# Redesigning a nanobody against ThiS

The target was the thiamine biosynthesis protein ThiS from Spirochaetota, possibly a single domain of it: MRLKMNIKVNGEIIEIEENLSLIQFLQNKNIPEKKIIIEKNKTILSDLNAFLKEGDVLEIIRLVGGG

The starting nanobody, numbered sequentially rather than by an antibody scheme, was: QVQLVESGGGLVQAGDSLRLSCAASGRTDSILFMAWFRQAPGKEREFVAAILWSGGFTYYADSVRGRFTISKDNAKNTVNLRMNSLKSEDTAIYYCAALRPGGLNALPSPESYAYWGQGTQVTVSS

Modelled complex:
């Protein structure tokens, strides 16, 4: 049985598996890693292999959009 | 909660430089990005540049990259836009805008921005 944890992404609480990396999370959500930046704790994350932790607050920022 | 006031607009000649300022007041601790948009008559509001409020990350529309520079002064709660090598197509009302965390976070999309200033006119004559 795999343990679960909660993170907040763009204001939404999401339950995920423990030991999930940022890149695995993006793949699971079908979020392409290109043309985005990710802020955690007021720091832009550059290492997509970093592991997510319980209570992490992420802002996924899109650099392109409908405008 | 957040009030934005632009200043620095005016009439200039093509090739000139101009500096816009945006003063932010109120709950400025809730800002993720500050940005400049512009709107020419008969056109949609267009993204110009954005800066991460807590850091130094900047992003520019292709049409202004290399000519415009966005900067900030967190102590004064201001964002500036230095516009060099101005062209007639830069003529527009320039708007300061603020993006809050937790919503639609598409930097170039006006719908992502919760707060807007009244705008300042920039007119570039040839």
């Amino acid at each position: 049985m795999r343990l679960k944890m909660n993170i907040k992404v763009n204001g939404e609480i999401i339950e995920i598996e423990e030991n999930l990396s940022l890149i695995q999370f993006l793949q699971n959500k079908n979020i392409p890693e290109k043309k985005i930046i990710i802020e955690k704790n007021k720091t832009i994350l550059s290492d997509l292999n970093a592991f997510l932790k319980e209570g992490d607050v992420l802002e996924i920022i899109r650099l392109v959009g409908g405008g | 909660q957040v009030q934005l006031v632009e200043s620095g607009g005016g009439l200039v000649q093509a090739g000139d430089s101009l500096r816009l300022s945006c003063a932010a007041s109120g709950r400025t601790d809730s800002i993720l990005f500050m940005a400049w948009f512009r709107q020419a008559p008969g056109k949609e509001r267009e993204f110009v540049a954005a800066i991460l409020w807590s850091g130094g990350f900047t992003y520019y529309a292709d049409s202004v990259r290399g000519r415009f520079t966005i900067s900030k002064d967190n102590a004064k709660n201001t964002v500036n836009l230095r516009m060099n090598s101005l062209k007639s197509e830069d003529t527009a009302i320039y708007y300061c805008a603020a993006l809050r965390p937790g919503g639609l976070n598409a930097l170039p999309s006006p719908e992502s921005y919760a707060y807007w200033g009244q705008g300042t006119q920039v007119t570039v004559s040839s």

Every structure and outcome here is a computational prediction, and none was measured in an assay.

Round 1. The binder first received S54R/L104I/L107F. Its S54 had rested against target K42, L104 had grazed target R62, and L107 had touched target I61 and L63 while forming a backbone hydrogen bond with R62. Predicted affinity fell sharply relative to the starting design, which remained the incumbent. The variant could not be placed reliably on the target. Bulkier side chains at 54 or 107 may have crowded the interface.

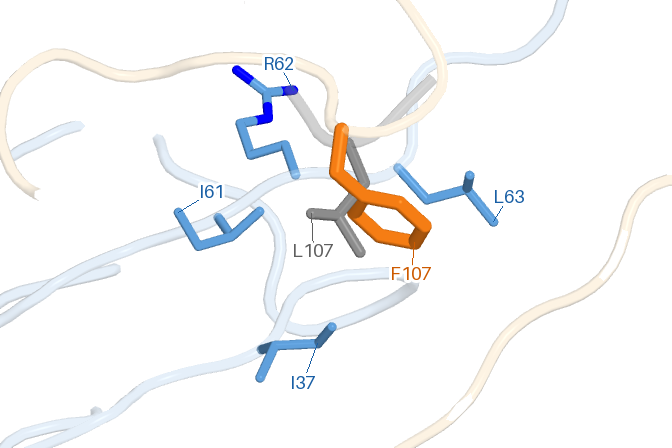
Binder substitution L107F is shown with the old side chain in gray, the new one in orange, and target I37, I61, R62 and L63 in blue. The close-ups each come from a single predicted structure, whose polar contacts are dashed; some don't hold up in repeat predictions, and the text doesn't count them.

Round 2. S54E/L104Q/A106D revisited binder S54 and L104 and also replaced A106, which had lain against target R62. For predicted binding, the combination was roughly neutral, and the incumbent stayed. D106 formed a salt bridge with target R62, while E54 and Q104 found no lasting partner. The new charge pair may have been offset by the lost contact with target K42.

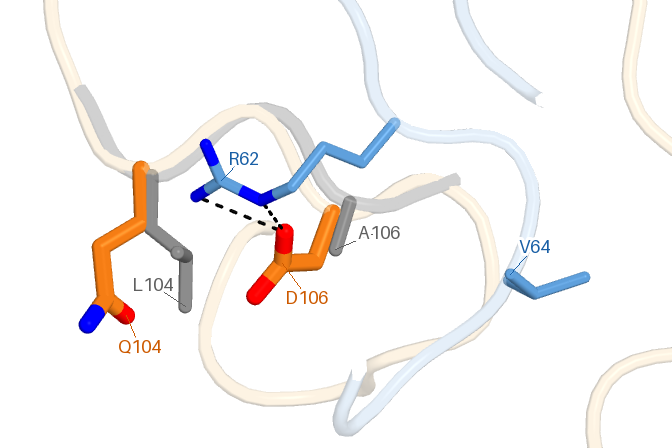
Binder substitutions A106D/L104Q are shown with target R62 and V64.

Round 3. L52P/G102A changed binder L52, which had leaned on target I44, and G102, whose backbone had hydrogen-bonded to target E59. In two words, the prediction was much worse, and both substitutions were discarded. No dependable pose emerged. Proline may have distorted CDR2, or alanine may have hindered a CDR3 turn that glycine adopted easily.

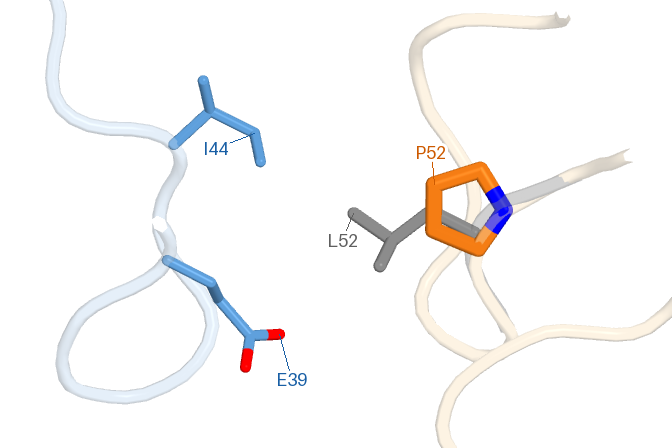
Binder substitution L52P is laid onto the earlier design's pose, beside target E39 and I44.

Round 4. P101R/P108T replaced two CDR3 prolines, P101 against target E59 and P108 against target L63 and V64. In the predictions, the pair appeared to boost binding, and it became the incumbent. R101 formed a salt bridge with target E39 and lay along target K42, whereas T108 only brushed target L63, V64 and G65. Arginine's reach to an acidic partner was a plausible reason, although removing either proline could also have relaxed the loop.

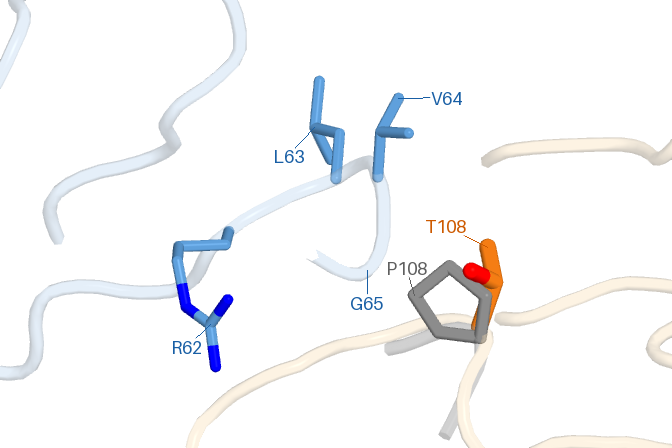
Binder substitution P108T is shown with target R62, L63, V64 and G65.

Round 5. Next came G56D/L99M/N105E. Binder G56 had skimmed target I44, and L99 had made no consistent contact. N105 had touched target I61 and hydrogen-bonded to the target backbone at I60 and R62. Against the incumbent, the variant was predicted to bind far more weakly and was dropped. Its position on the target was uncertain, so no contacts explained the result. Acidic groups near hydrophobic surface may have been costly to strip of water.

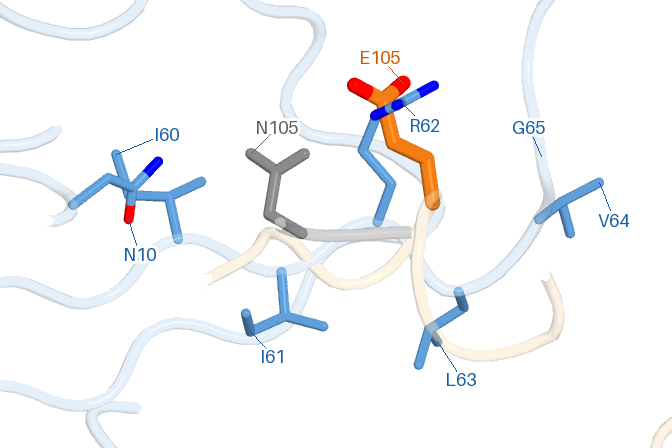
Binder substitution N105E is overlaid on the earlier design's pose, with target N10 and I60 through G65.

Round 6. L52V/L107T/T108G altered binder L52 on target I44, L107 on target I61 through L63, and the lightly engaged T108. The modelled complex held together less tightly than the incumbent's, so the substitutions were not kept. V52 still touched target I44, T107 bonded to the target backbone at R62 and V64, and G108 also bonded to V64. However, position 107 lost target I61, and binder F57 lost target I44. The added hydrogen bonds perhaps could not repay the loss of hydrophobic packing.

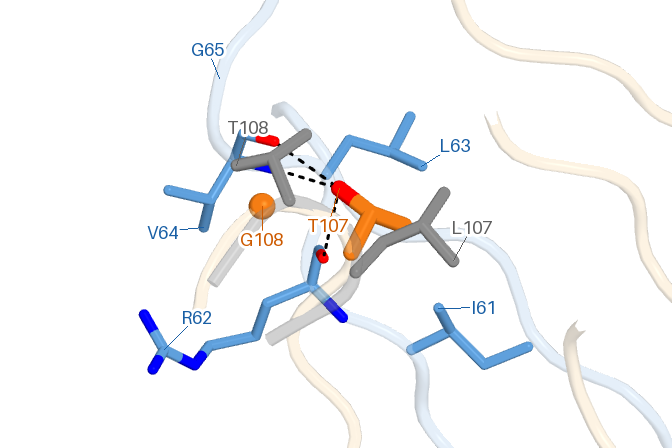
Binder substitutions L107T/T108G are shown along target I61 through G65.

Round 7. G56I/N105M put hydrophobic side chains in place of binder G56, near target I44, and N105, which had engaged target I60 through R62. Computed affinity decreased steeply, and the incumbent stood. I56 found no stable contact, and M105 kept only the backbone bond to target R62. Binder F57 came away from target I44 and L63, and L107 from target I61, suggesting that the extra bulk had shifted both loops.

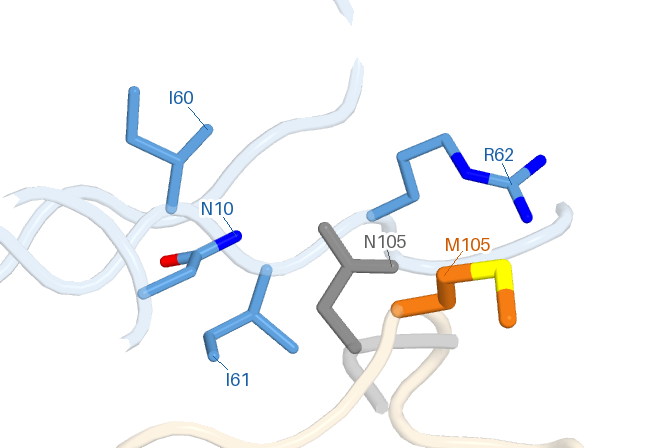
Binder substitution N105M is shown with target N10, I60, I61 and R62.

Round 8. L52K/L99I changed two binder leucines, one against target I44 and the other without a regular partner. For predicted binding, this was strongly detrimental, and it was set aside. K52 still reached target I44, adding a salt bridge to target E39 and a hydrogen bond to the backbone of target K42. Meanwhile, binder S54, F57 and N105 lost their respective contacts with target E39, L63 and I60. Lysine may have intruded on a site that binder S54 and R101 already served.

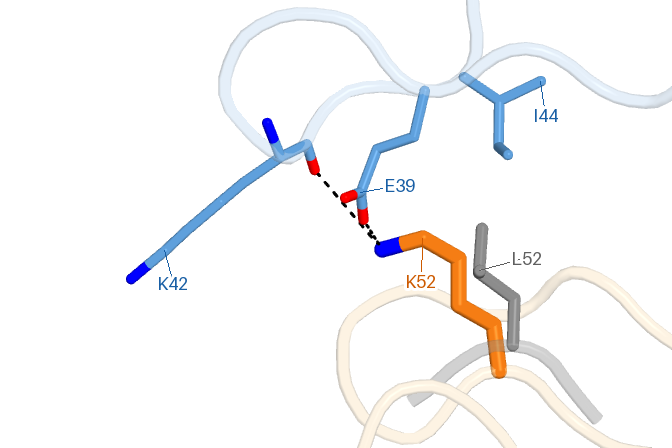
Binder substitution L52K is shown with target E39, K42 and I44.

Round 9. L104E/N105S replaced binder L104, by then without a persistent contact, and N105, which had sat along target I60 through R62. In a word, the prediction was better, and this variant became the incumbent. E104 had no stable partner, and S105 kept only the backbone bond to target R62. Binder G103 gained a backbone bond to target N10, R101 reached target E59, and A106 met target V64, although binder F57 and L107 lost some packing. A smaller residue at 105 may have let CDR3 resettle, or glutamate may have suited an exposed position better than leucine.

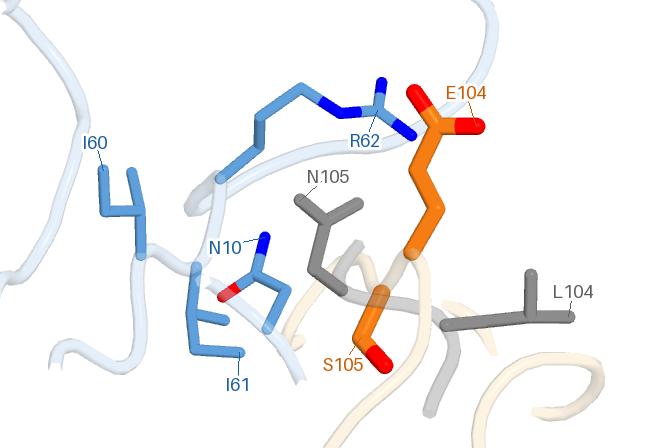
Binder substitutions N105S/L104E are shown with target N10, I60, I61 and R62.

Round 10. R101G/S105A/L107W changed the binder arginine paired with target E39 and two residues bonded to the backbone of target R62, of which L107 had also touched target L63. The set appeared to compromise predicted binding severely and was not retained. No trustworthy pose was found. Glycine could not have kept the salt bridge, and tryptophan may have been too large at 107, as phenylalanine may have been earlier.

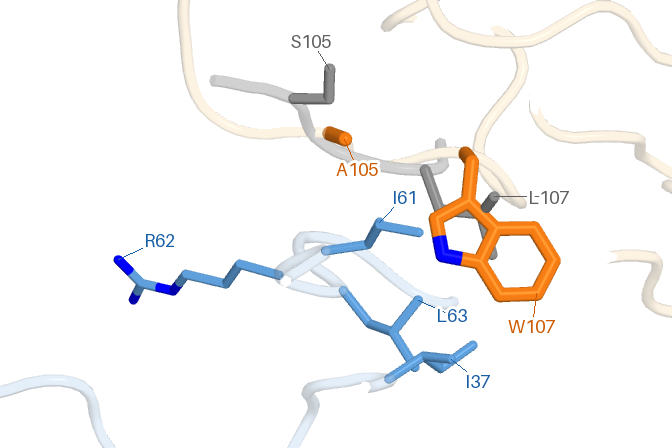
Binder substitutions L107W/S105A are shown with target I37, I61, R62 and L63.

Round 11. F57I/G103E/S109F followed. Binder F57 had covered target I37 and I44, G103 had bonded to the backbone of target N10, and S109 had grazed target G65. Compared with the incumbent, the variant was expected to bind much more weakly and was rejected. F109 settled against target G65, but I57 missed target I37 and E103 lost the backbone bond. Giving up the aromatic ring, the flexible glycine or both probably outweighed the new contact.

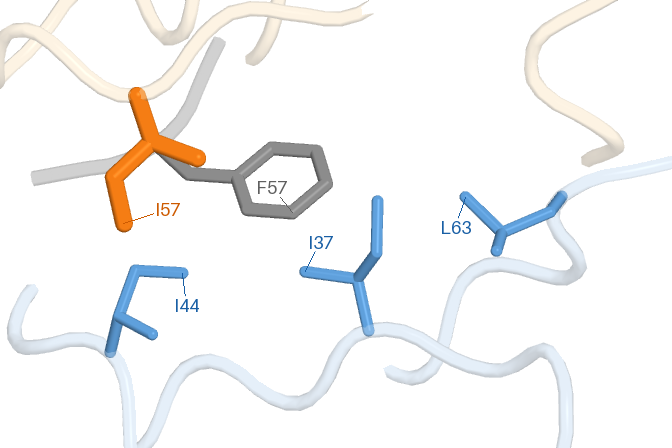
Binder substitution F57I is shown with target I37, I44 and L63.

Round 12. G102Q/G103H added side chains to the binder glycines whose backbones had bonded to target E59 and N10. The predicted complex was less tight than that of the incumbent, which stayed. Q102 kept its bond and touched target G11, but H103 only skimmed target N10 and E59. As in the previous round, replacing G103 went with losing its backbone bond, hinting that this turn depended on glycine's flexibility.

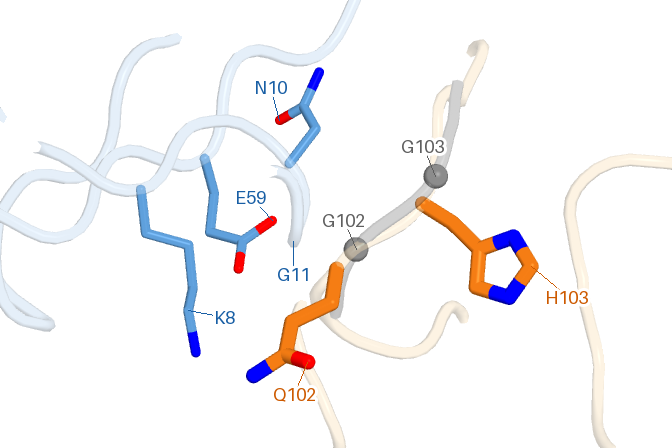
Binder substitutions G102Q/G103H are shown with target K8, N10, G11 and E59.

Round 13. R101G/G103K/S105K replaced binder R101, the salt-bridge partner of target E39, along with G103 and S105, the backbone partners of target N10 and R62. Modelled affinity dropped greatly, leaving the incumbent in place. K103 formed a salt bridge with target E12, and K105 touched target I61 while keeping its backbone bond. G101 merely brushed target E59. The new charge pair apparently could not make up for losing the links to target E39 and N10.

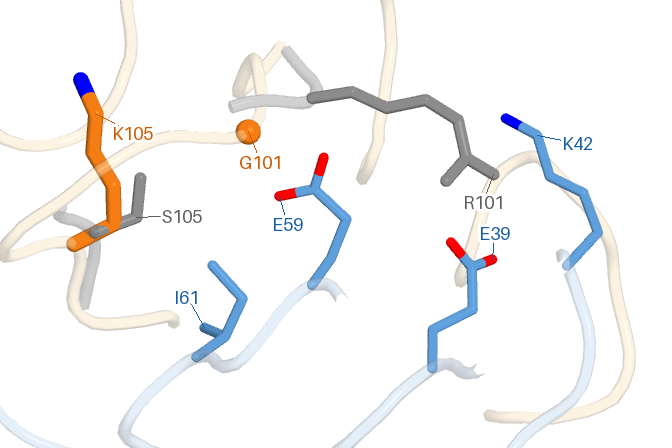
Binder substitutions S105K/R101G are shown with target E39, K42, E59 and I61.

Round 14. L99F/S105T enlarged binder L99, then in faint contact with target I61, and S105, bonded to target R62. The effect on computed binding was highly detrimental, and neither was kept. F99 pressed against target I61, but T105 lost the backbone bond, and binder G103 lost its bond to target N10. Either the ring or threonine's branch near the backbone may have pushed CDR3 out of alignment.

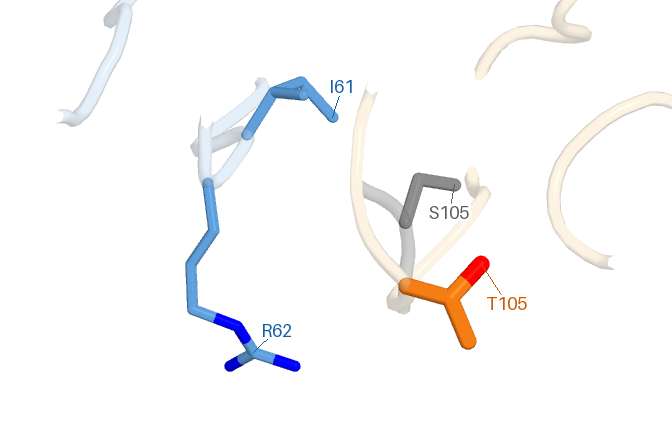
Binder substitution S105T is shown with target I61 and R62.

Round 15. F57Y/L99I/A106V changed binder F57 on target I37 and I44, L99 at the edge of target I61, and A106 on target V64. The one-word summary of the prediction was better, and all three entered the incumbent. Y57 kept the ring's contacts and added target L63, while V106 spanned target R62, V64 and G65. I99 had no regular partner, and binder E104 gained a hydrogen bond to target N10. Modest growth at 57 and 106 probably filled spare room, though no substitution was tested alone.

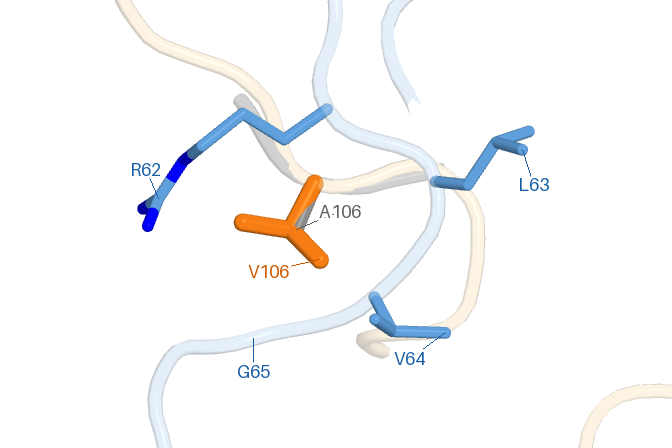
Binder substitution A106V is shown with target R62, L63, V64 and G65.

Round 16. L32F/S105A altered binder L32, which had rested on target E59 and I61, and S105, a backbone partner of target R62. The pair appeared to weaken predicted binding, and the incumbent held. F32 added target E39, and A105 kept its bond while touching target I61, but binder F33 lost target I37. The contacts did not clearly explain the decline.

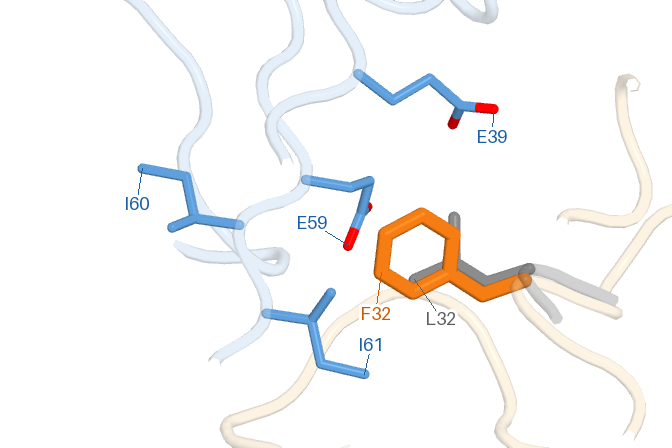
Binder substitution L32F is shown with target E39, E59, I60 and I61.

The best design overall came from round 15 and was predicted to bind far better than the start, with a confidently modelled interface. It carried F57Y/L99I/P101R/L104E/N105S/A106V/P108T, collected in rounds 4, 9 and 15.

Its sequence was: QVQLVESGGGLVQAGDSLRLSCAASGRTDSILFMAWFRQAPGKEREFVAAILWSGGYTYYADSVRGRFTISKDNAKNTVNLRMNSLKSEDTAIYYCAAIRRGGESVLTSPESYAYWGQGTQVTVSS

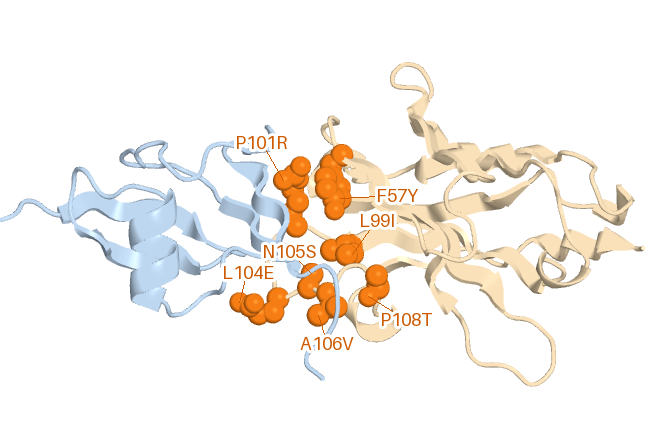
The whole final complex is shown with the target in pale blue, the binder in pale orange, and side chains that differ from the start as orange spheres.

The predictions favored a binder that covered target I37, I44, I61 and L63 with well-fitted hydrophobic side chains. In the best design, these were leucines at binder positions 32, 52 and 107 and aromatic rings at 33, 57 and 59, with valine at 106 extending the cover to target V64. Beside that patch, binder R101 and S54 supplied a positive charge and a hydrogen bond for target E39.

They also favored a CDR3 that held the target through its backbone, with binder G102 bonded to target E59, G103 to target N10, S105 and L107 to target R62, and T108 to target L63. This went with glycines at 102 and 103, a polar residue at 104, serine at 105 and threonine at 108.

The predictions disfavored variants that replaced those glycines, removed R101, changed L52 or L107, or put long or beta-branched side chains at 105, although these changes always came with others. New salt bridges and hydrogen bonds did not reliably improve predicted binding when they came at the expense of existing packing or backbone pairing.